Reading the Mini-ribonuclease 3 surface through binder substitutions

The target is Mini-ribonuclease 3 from Eubacteriales.

Target sequence: MNCEELNLTLSCNEAKQLNPLVLAYIGDAAYEIFVRTYLLNKNINLNAHKLHVKGIKYVNAHAQSEYMKRLMDKISEEEIGIFKRGRNAKSPTVPKNANVTEYRMATGFETLLGYLHISGQKERLKEIFEFIIGEGEV

Starting binder sequence: LSEEIENRIAAIGYIVRNKPESDAQFEKAKRMLRELKKVAIAAYRRAPSPQLKRLLERIDEAEEAYKKGVTPFTQAFIKLGEVLDEQ

This is the structural model for those sequences.
Amino acid sequence: MNCEELNLTLSCNEAKQLNPLVLAYIGDAAYEIFVRTYLLNKNINLNAHKLHVKGIKYVNAHAQSEYMKRLMDKISEEEIGIFKRGRNAKSPTVPKNANVTEYRMATGFETLLGYLHISGQKERLKEIFEFIIGEGEV
Amino acid sequence: LSEEIENRIAAIGYIVRNKPESDAQFEKAKRMLRELKKVAIAAYRRAPSPQLKRLLERIDEAEEAYKKGVTPFTQAFIKLGEVLDEQ
Repeated sequence: MNCEELNLTLSCNEAKQLNPLVLAYIGDAAYEIFVRTYLLNKNINLNAHKLHVKGIKYVNAHAQSEYMKRLMDKISEEEIGIFKRGRNAKSPTVPKNANVTEYRMATGFETLLGYLHISGQKERLKEIFEFIIGEGEV
Repeated sequence: LSEEIENRIAAIGYIVRNKPESDAQFEKAKRMLRELKKVAIAAYRRAPSPQLKRLLERIDEAEEAYKKGVTPFTQAFIKLGEVLDEQ
């Protein structure tokens, strides 16, 4: 394995063929890296536990659901379609006391981010992340 | 706050950070919160402080929020975690 294998990039058509839950799996990690880096930059002296706890307000399902709602009128028809595939995907389990709509919205959010990541759309990801931060906390 | 209390808060945080994926994970968060409460009460009795008092208040709020569901619990836990930022 070499560094090129760590930078997998698919065409948009190839990325669309991936299972939306696989895309969400990738998007979860991509969003985590952004949030962790953003928080470290603002809080350079905090330890990992405090940074982890601070991150919860950005990455929990409710927050992701609210961010996705704010994005709906800022994304293309193609991006809406990708989001909907993730939102509508059958997930294996949801706790009885969970808000199913928020969980599905969060999965769609991560599917969109995973799609943009695996298709190499780095500038588009940056735009979305900057929009989320610019609109303030949820 | 002590390293033990910080570690226990962070451990609960790992469960709620993205989303609990099962009833068992959500119940585990409740059990860990109960254990955190025991440690925080003991710490408060040994050396009362405004920070520990606020922690105990936020723990109580999270226990009540747990009854309402995952999102209310997560929101209460976020406020609980803000106690770590106090000096």

Every structure here is a computer prediction, and every effect reported is a computed judgment of the interface in such a structure; nothing was measured.

1. The first step was S22D, in the loop after the binder's helix 1. S22 made only slight contact with the target's P95. As a variant of the incumbent, S22D was predicted to be an equally effective binder of the target, so the starting design stayed the incumbent. D22 still only grazed P95. The likely reason is that a side chain with so little contact has little to lose or gain, even when it takes on a negative charge.

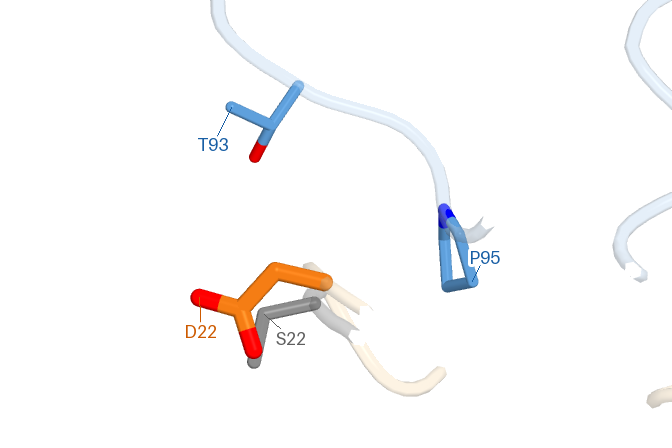
Close-up of S22D beside the target's T93 and P95, with the old side chain in gray, the new one in orange and the target's residues in blue. These views use one predicted model apiece and draw its polar contacts as dashes; some don't hold up in repeat predictions, and the text doesn't count them.

2. This step combined A10G and R17Q in helix 1 with D85T in helix 4. A10 rested on the target's H49. R17 formed a salt bridge with the target's E32, hydrogen-bonded to H52 and lay along G55, I56 and V59. D85 had a salt bridge with the target's K54. What was modeled here appeared to impair binding to the target severely, and the incumbent stayed. G10 only skimmed H49, H52 and V53. Q17 kept hydrogen bonds to E32 and H52 but had no charge to pair with E32, and T85 merely touched K54. Losing two salt bridges probably hurt, though the step can't say which substitution cost most.

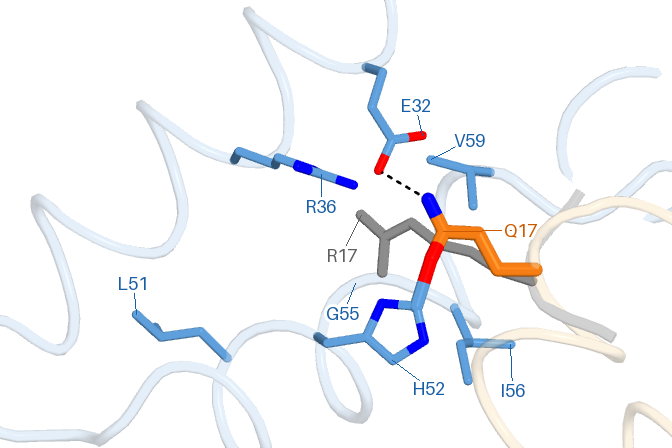
Close-up of R17Q with the target's E32, R36, L51, H52, G55, I56 and V59.

3. Next came V16Y in helix 1, P20L in the loop after it and V70S in helix 4. V16 sat against the target's I56, the backbone of P20 hydrogen-bonded to Y103, and V70 covered A98 while its backbone paired with that of N97. The predicted interaction between the target and this triple variant suffered, so the incumbent was kept. Y16 still met I56, L20 had only a light touch on Y103, and S70 added a side-chain hydrogen bond to the backbone of N97 but no longer covered A98. One plausible cause is the loss of nonpolar surface at position 70, but the three changes weren't separated.

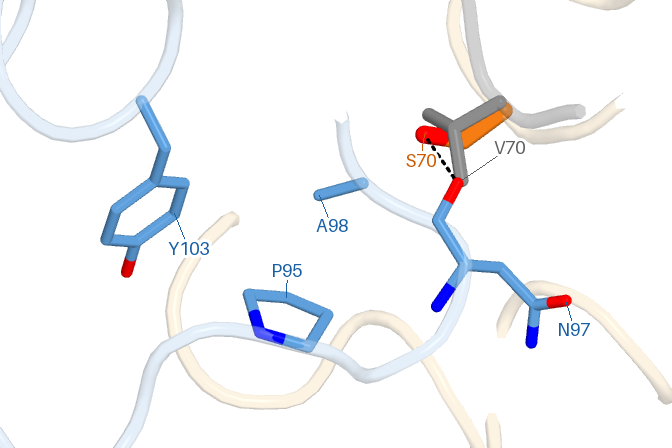
Close-up of V70S with the target's P95, N97, A98 and Y103.

4. N7D was tried alone, in helix 1. N7 hydrogen-bonded to the target's H49 and lay against it. One would expect the N7D variant, compared with the incumbent, to bind the target just as tightly, and the incumbent didn't change. D7 kept both the hydrogen bond and the contact with H49. Asparagine and aspartate are close in size and both polar, which probably explains why the swap made no difference.

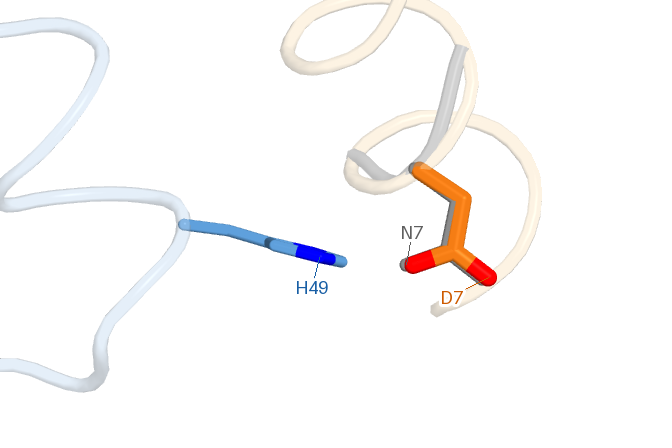
Close-up of N7D with the target's H49.

5. D23Y was also a single substitution, in helix 2. The side chain of D23 hydrogen-bonded to the backbone of the target's K96 and rested on that residue. With D23Y, the binder appeared, by prediction, to bind the target less tightly, and the incumbent held. Y23 still lay on K96 but had lost the hydrogen bond. Over in helix 1, R17 also lost its hydrogen bonds to H52 and N60. The larger aromatic ring probably didn't make up for the lost polar contact and negative charge beside a lysine.

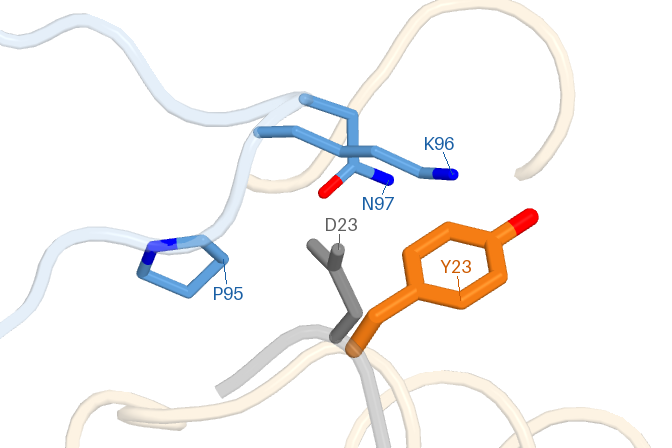
Close-up of D23Y with the target's P95, K96 and N97.

6. This step joined A10G in helix 1, F26Y in helix 2 and Q87M at the binder's C-terminal end. A10 sat on the target's H49, F26 lay against N97, and Q87 just reached K50. The complex formed by the target and the binder bearing all three was likely looser than with the incumbent, which was therefore retained. G10 made only faint contact with H49, H52 and V53, while Y26 and M87 touched the same residues as before. N18 in the loop also lost its hydrogen bonds to D28 and A61. Glycine's lack of a side chain, and the flexibility it brings to a helix, may have contributed, but this step doesn't isolate it.

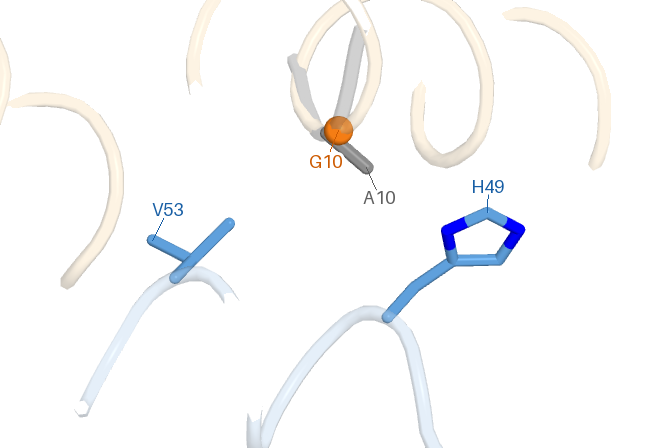
Close-up of A10G with the target's H49 and V53.

7. N18L stood alone, in the loop after helix 1. N18 hydrogen-bonded to the target's D28 and E110, and its backbone paired with that of A61. As a variant of the incumbent, N18L was predicted to be a weaker binder of the target and wasn't carried forward. L18 had no lasting contact with the target. Neighboring R17 gained a salt bridge with D28 but lost its hydrogen bonds to H52. Leucine can't hydrogen-bond through its side chain, so it was probably a poor match for two acidic residues.

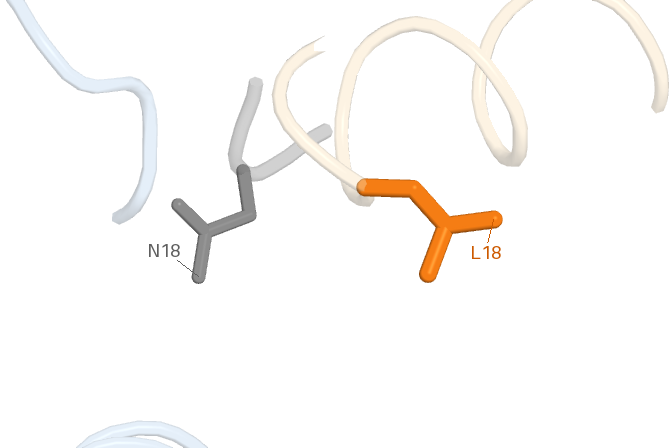
Close-up of N18L, with the old binder laid onto the new pose; no target residue is close enough to be drawn.

8. F77M was a single substitution in helix 4, where F77 lay against the target's I56. What was modeled in this case appeared to leave binding to the target unaffected, so the incumbent remained. M77 had no steady contact with the target. Elsewhere, K19 gained a salt bridge with D28 while N18 lost its hydrogen bonds to D28 and A61. Methionine is also nonpolar, which may be part of why the change was tolerated, but the contacts alone don't explain it.

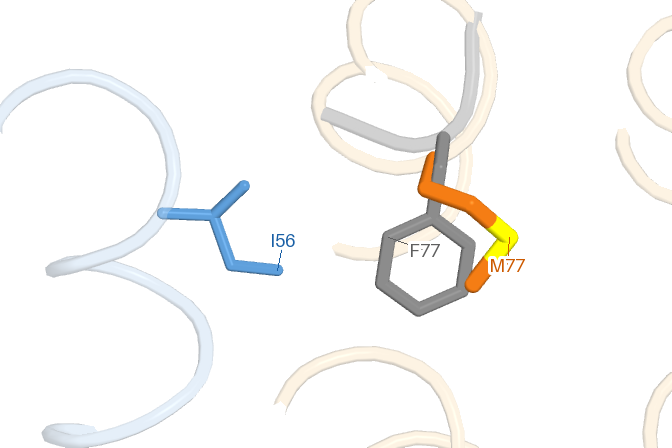
Close-up of F77M with the target's I56.

9. D85W changed one residue near the end of helix 4. D85 formed a salt bridge with the target's K54. The interaction between the target and the D85W variant was predicted to benefit, and this design became the new incumbent. W85 gave up the salt bridge and instead lay across V53 and K54. The broad aromatic surface probably gained more from the nonpolar V53 and the long chain of K54 than the single charge pair had supplied.

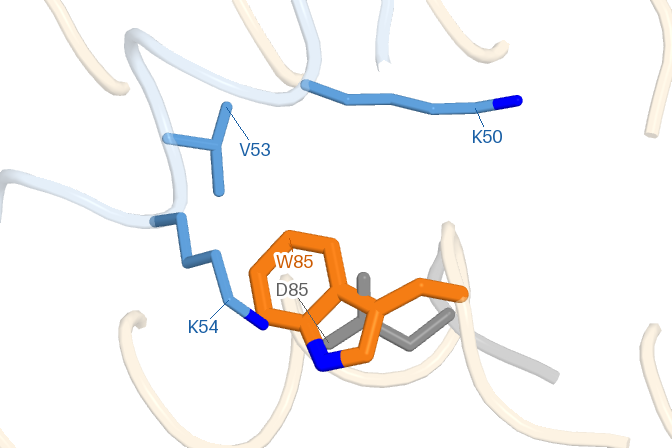
Close-up of D85W with the target's K50, V53 and K54.

10. On the W85 background, this step combined A10G and R17S in helix 1 with D23N in helix 2. A10 sat on the target's H49, R17 had its salt bridge with E32 and a broad contact around H52, I56 and V59, and D23 hydrogen-bonded to the backbone of K96. One would expect this triple variant, compared with the incumbent, to bind the target much more weakly, and W85 alone was kept. G10 again made only slight contact. S17 retained just a hydrogen bond to H52, and N23 preserved the old contacts at K96. Serine is too short and uncharged to replace arginine beside E32, which is a likely part of the loss, though A10G came with it.

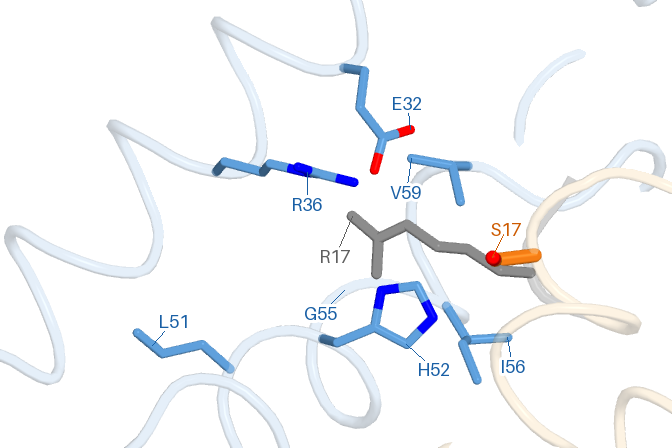
Close-up of R17S with the target's E32, R36, L51, H52, G55, I56 and V59.

11. This step brought together R17K in helix 1, P20R in the following loop and F26W in helix 2. R17 still paired with the target's E32, the backbone of P20 hydrogen-bonded to Y103, and F26 lay on N97. With these three substitutions, the binder appeared, by prediction, to bind the target more tightly, and all three were carried forward. K17 kept the salt bridge with E32 and contact with H52, I56 and V59, though it gave up hydrogen bonds. R20 formed a new salt bridge with E110, and W26 moved onto P95. The added charge pair at E110 is a reasonable explanation, but credit can't be divided among the three.

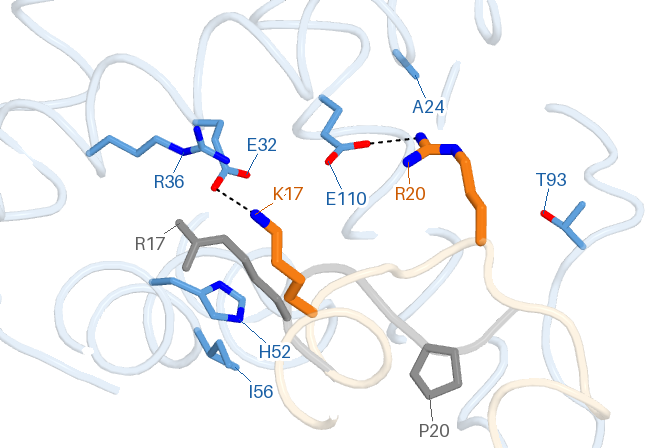
Close-up of R17K and P20R with the target's A24, E32, R36, H52, I56, T93 and E110.

12. Here N7D and I9T in helix 1 were paired with F77L in helix 4. N7 hydrogen-bonded to the target's H49, I9 sat against V53, and F77 lay on I56. The complex formed by the target and the binder bearing all three was likely much looser than with the incumbent, which stayed in place. D7 kept its contacts with H49, T9 only brushed V53, and L77 had no steady contact. N7D alone had earlier been neutral, albeit on the starting background, so the suspicion falls on the loss of nonpolar contact at positions 9 and 77, without showing which mattered.

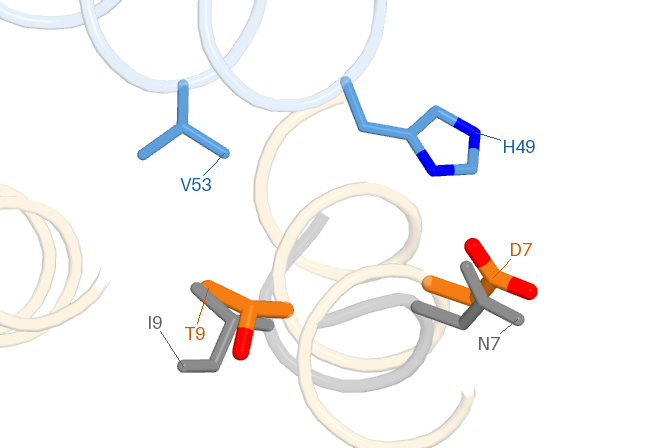
Close-up of N7D and I9T with the target's H49 and V53.

13. The next set was E6L and K17E in helix 1 plus D23G in helix 2. E6 had a salt bridge with the target's K50 and a hydrogen bond to N47, K17 had its salt bridge with E32, and D23 held the backbone of K96. As a variant of the incumbent, this triple was predicted to be a far weaker binder of the target, and it was dropped. L6 still covered H49 and K50 but had no polar contacts, E17 placed a negative charge near the negative E32, and G23 touched nothing steadily. Like charges repel, so K17E probably did harm, but the other two changes also removed contacts.

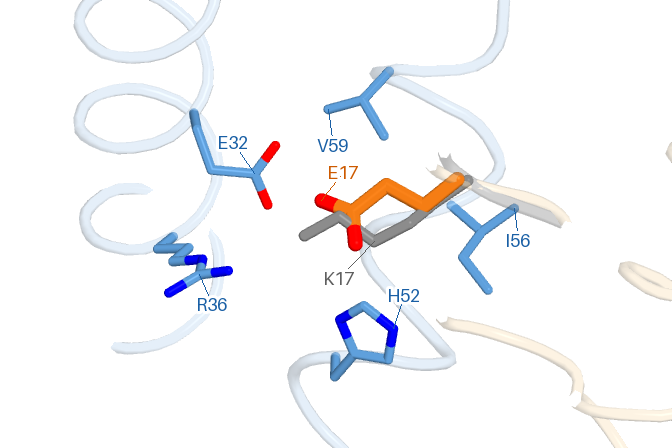
Close-up of K17E with the target's E32, R36, H52, I56 and V59.

14. This step combined A10D in helix 1 with R20D and E21M in the loop. A10 sat on the target's H49, R20 had its salt bridge with E110, and E21 only grazed T93 and P95. What was modeled in this case appeared to leave binding to the target unaffected, so the incumbent was unchanged. D10 hydrogen-bonded to H49 and H52, D20 hydrogen-bonded to Y103, and M21 lay on P95. New contacts may have offset the lost salt bridge, but the step shows only the net result.

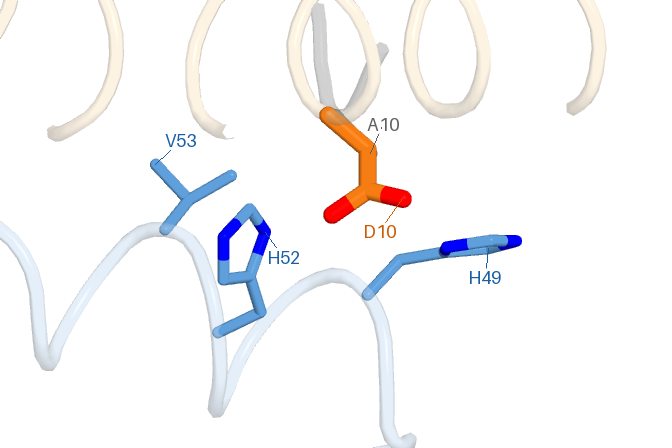
Close-up of A10D with the target's H49, H52 and V53.

15. E21S was made alone in the same loop, where E21 only grazed the target's T93 and P95. The interaction between the target and the E21S variant was predicted to benefit, and S21 joined the incumbent. S21 made no more than slight contact with P95, and nearby K19 lost its contact with Y103. The contacts don't explain the gain.

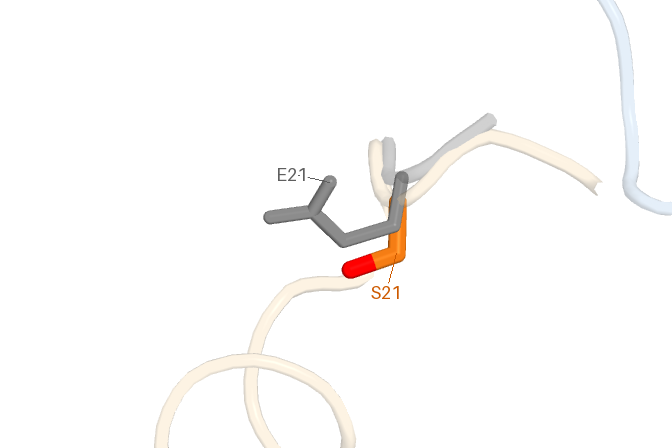
Close-up of E21S; no target residue is close enough to be drawn.

16. This step took in Y14H in helix 1, D23E in helix 2 and W85D in helix 4. Y14 lay against the target's H52 and hydrogen-bonded to it through its backbone, D23 held the backbone of K96, and W85 covered V53 and K54. One would expect this variant, compared with the incumbent, to bind the target more weakly, and it wasn't adopted. H14 and E23 kept the contacts of the residues they replaced, while D85 went back to a salt bridge with K54. Losing the tryptophan's aromatic surface is the likeliest cause, in line with the earlier D85W result, though the other two can't be cleared.

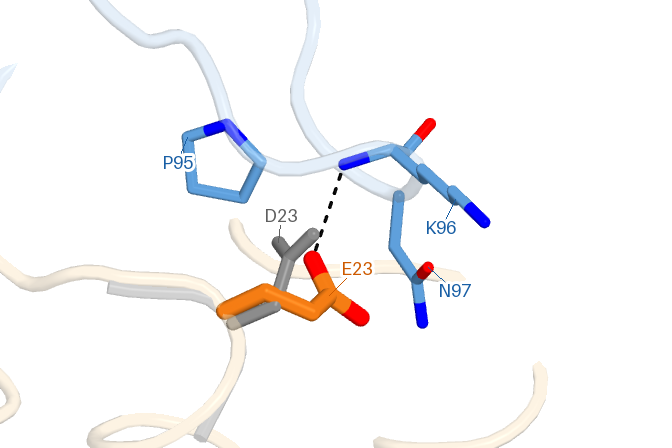
Close-up of D23E with the target's P95, K96 and N97.

17. The set here was N7D and V16L in helix 1 with R20D in the loop. N7 hydrogen-bonded to the target's H49, V16 made slight contact with I56, and R20 had its salt bridge with E110. With these substitutions, the binder appeared, by prediction, to bind the target far less tightly, and the incumbent stood. D7 kept its contacts, L16 had none that lasted, and D20 hydrogen-bonded to T93 instead of pairing with E110. Losing the positive charge near E110 may have contributed, but R20D had also been part of a neutral step, so it can't be blamed alone.

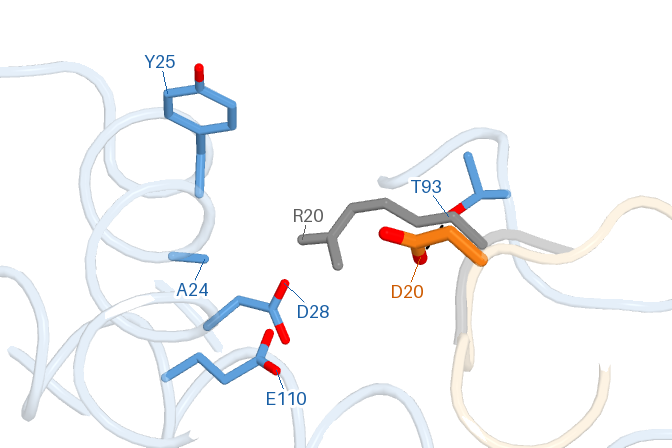
Close-up of R20D with the target's A24, Y25, D28, T93 and E110.

The best design overall was therefore the one from step 15, carrying R17K, P20R, E21S, F26W and D85W. It was predicted to bind far better than the starting design.

Final binder sequence: LSEEIENRIAAIGYIVKNKRSSDAQWEKAKRMLRELKKVAIAAYRRAPSPQLKRLLERIDEAEEAYKKGVTPFTQAFIKLGEVLWEQ

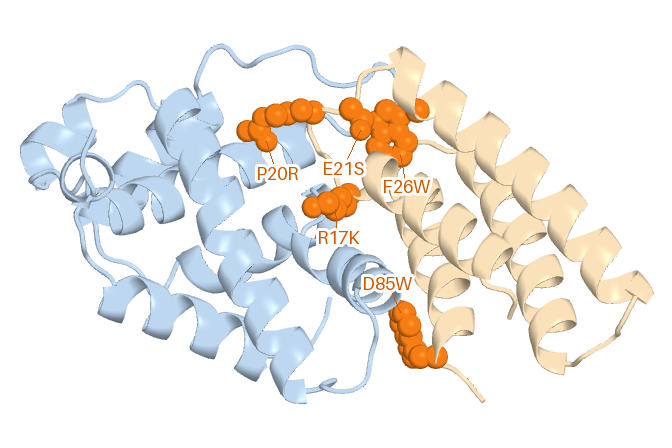
The whole final complex, with the target in pale blue, the binder in pale orange and the side chains that differ from the start as orange spheres.

What does this target want from a binder? The predictions favor a long, positively charged side chain at position 17, facing the target's E32. Arginine and lysine both served there, while glutamine, serine and glutamate appeared only in steps that fared far worse, always with other changes. Arginine at 20 can pair with E110, but its own contribution was never isolated, and aspartate there gave mixed results. A polar N18 suits D28 and E110, and leucine alone was worse.

At the other end of the interface, tryptophan at 85 is the best-supported choice, since it spreads over V53 and K54 and helped on its own. I9 probably belongs to the same nonpolar patch. D23 is worth keeping beside K96: tyrosine alone was worse, and no step that changed D23 improved the design. Serine at 21 is favored without a clear reason, whereas positions 7 and 22 accepted aspartate when tested alone, as 77 did methionine.

The predictions advise against putting negative charge near E32, greasy side chains where D28 and E110 need polar partners, and small or polar residues over V53. Glycine at 10 is also best avoided, with some doubt, as it appeared only in losing combinations.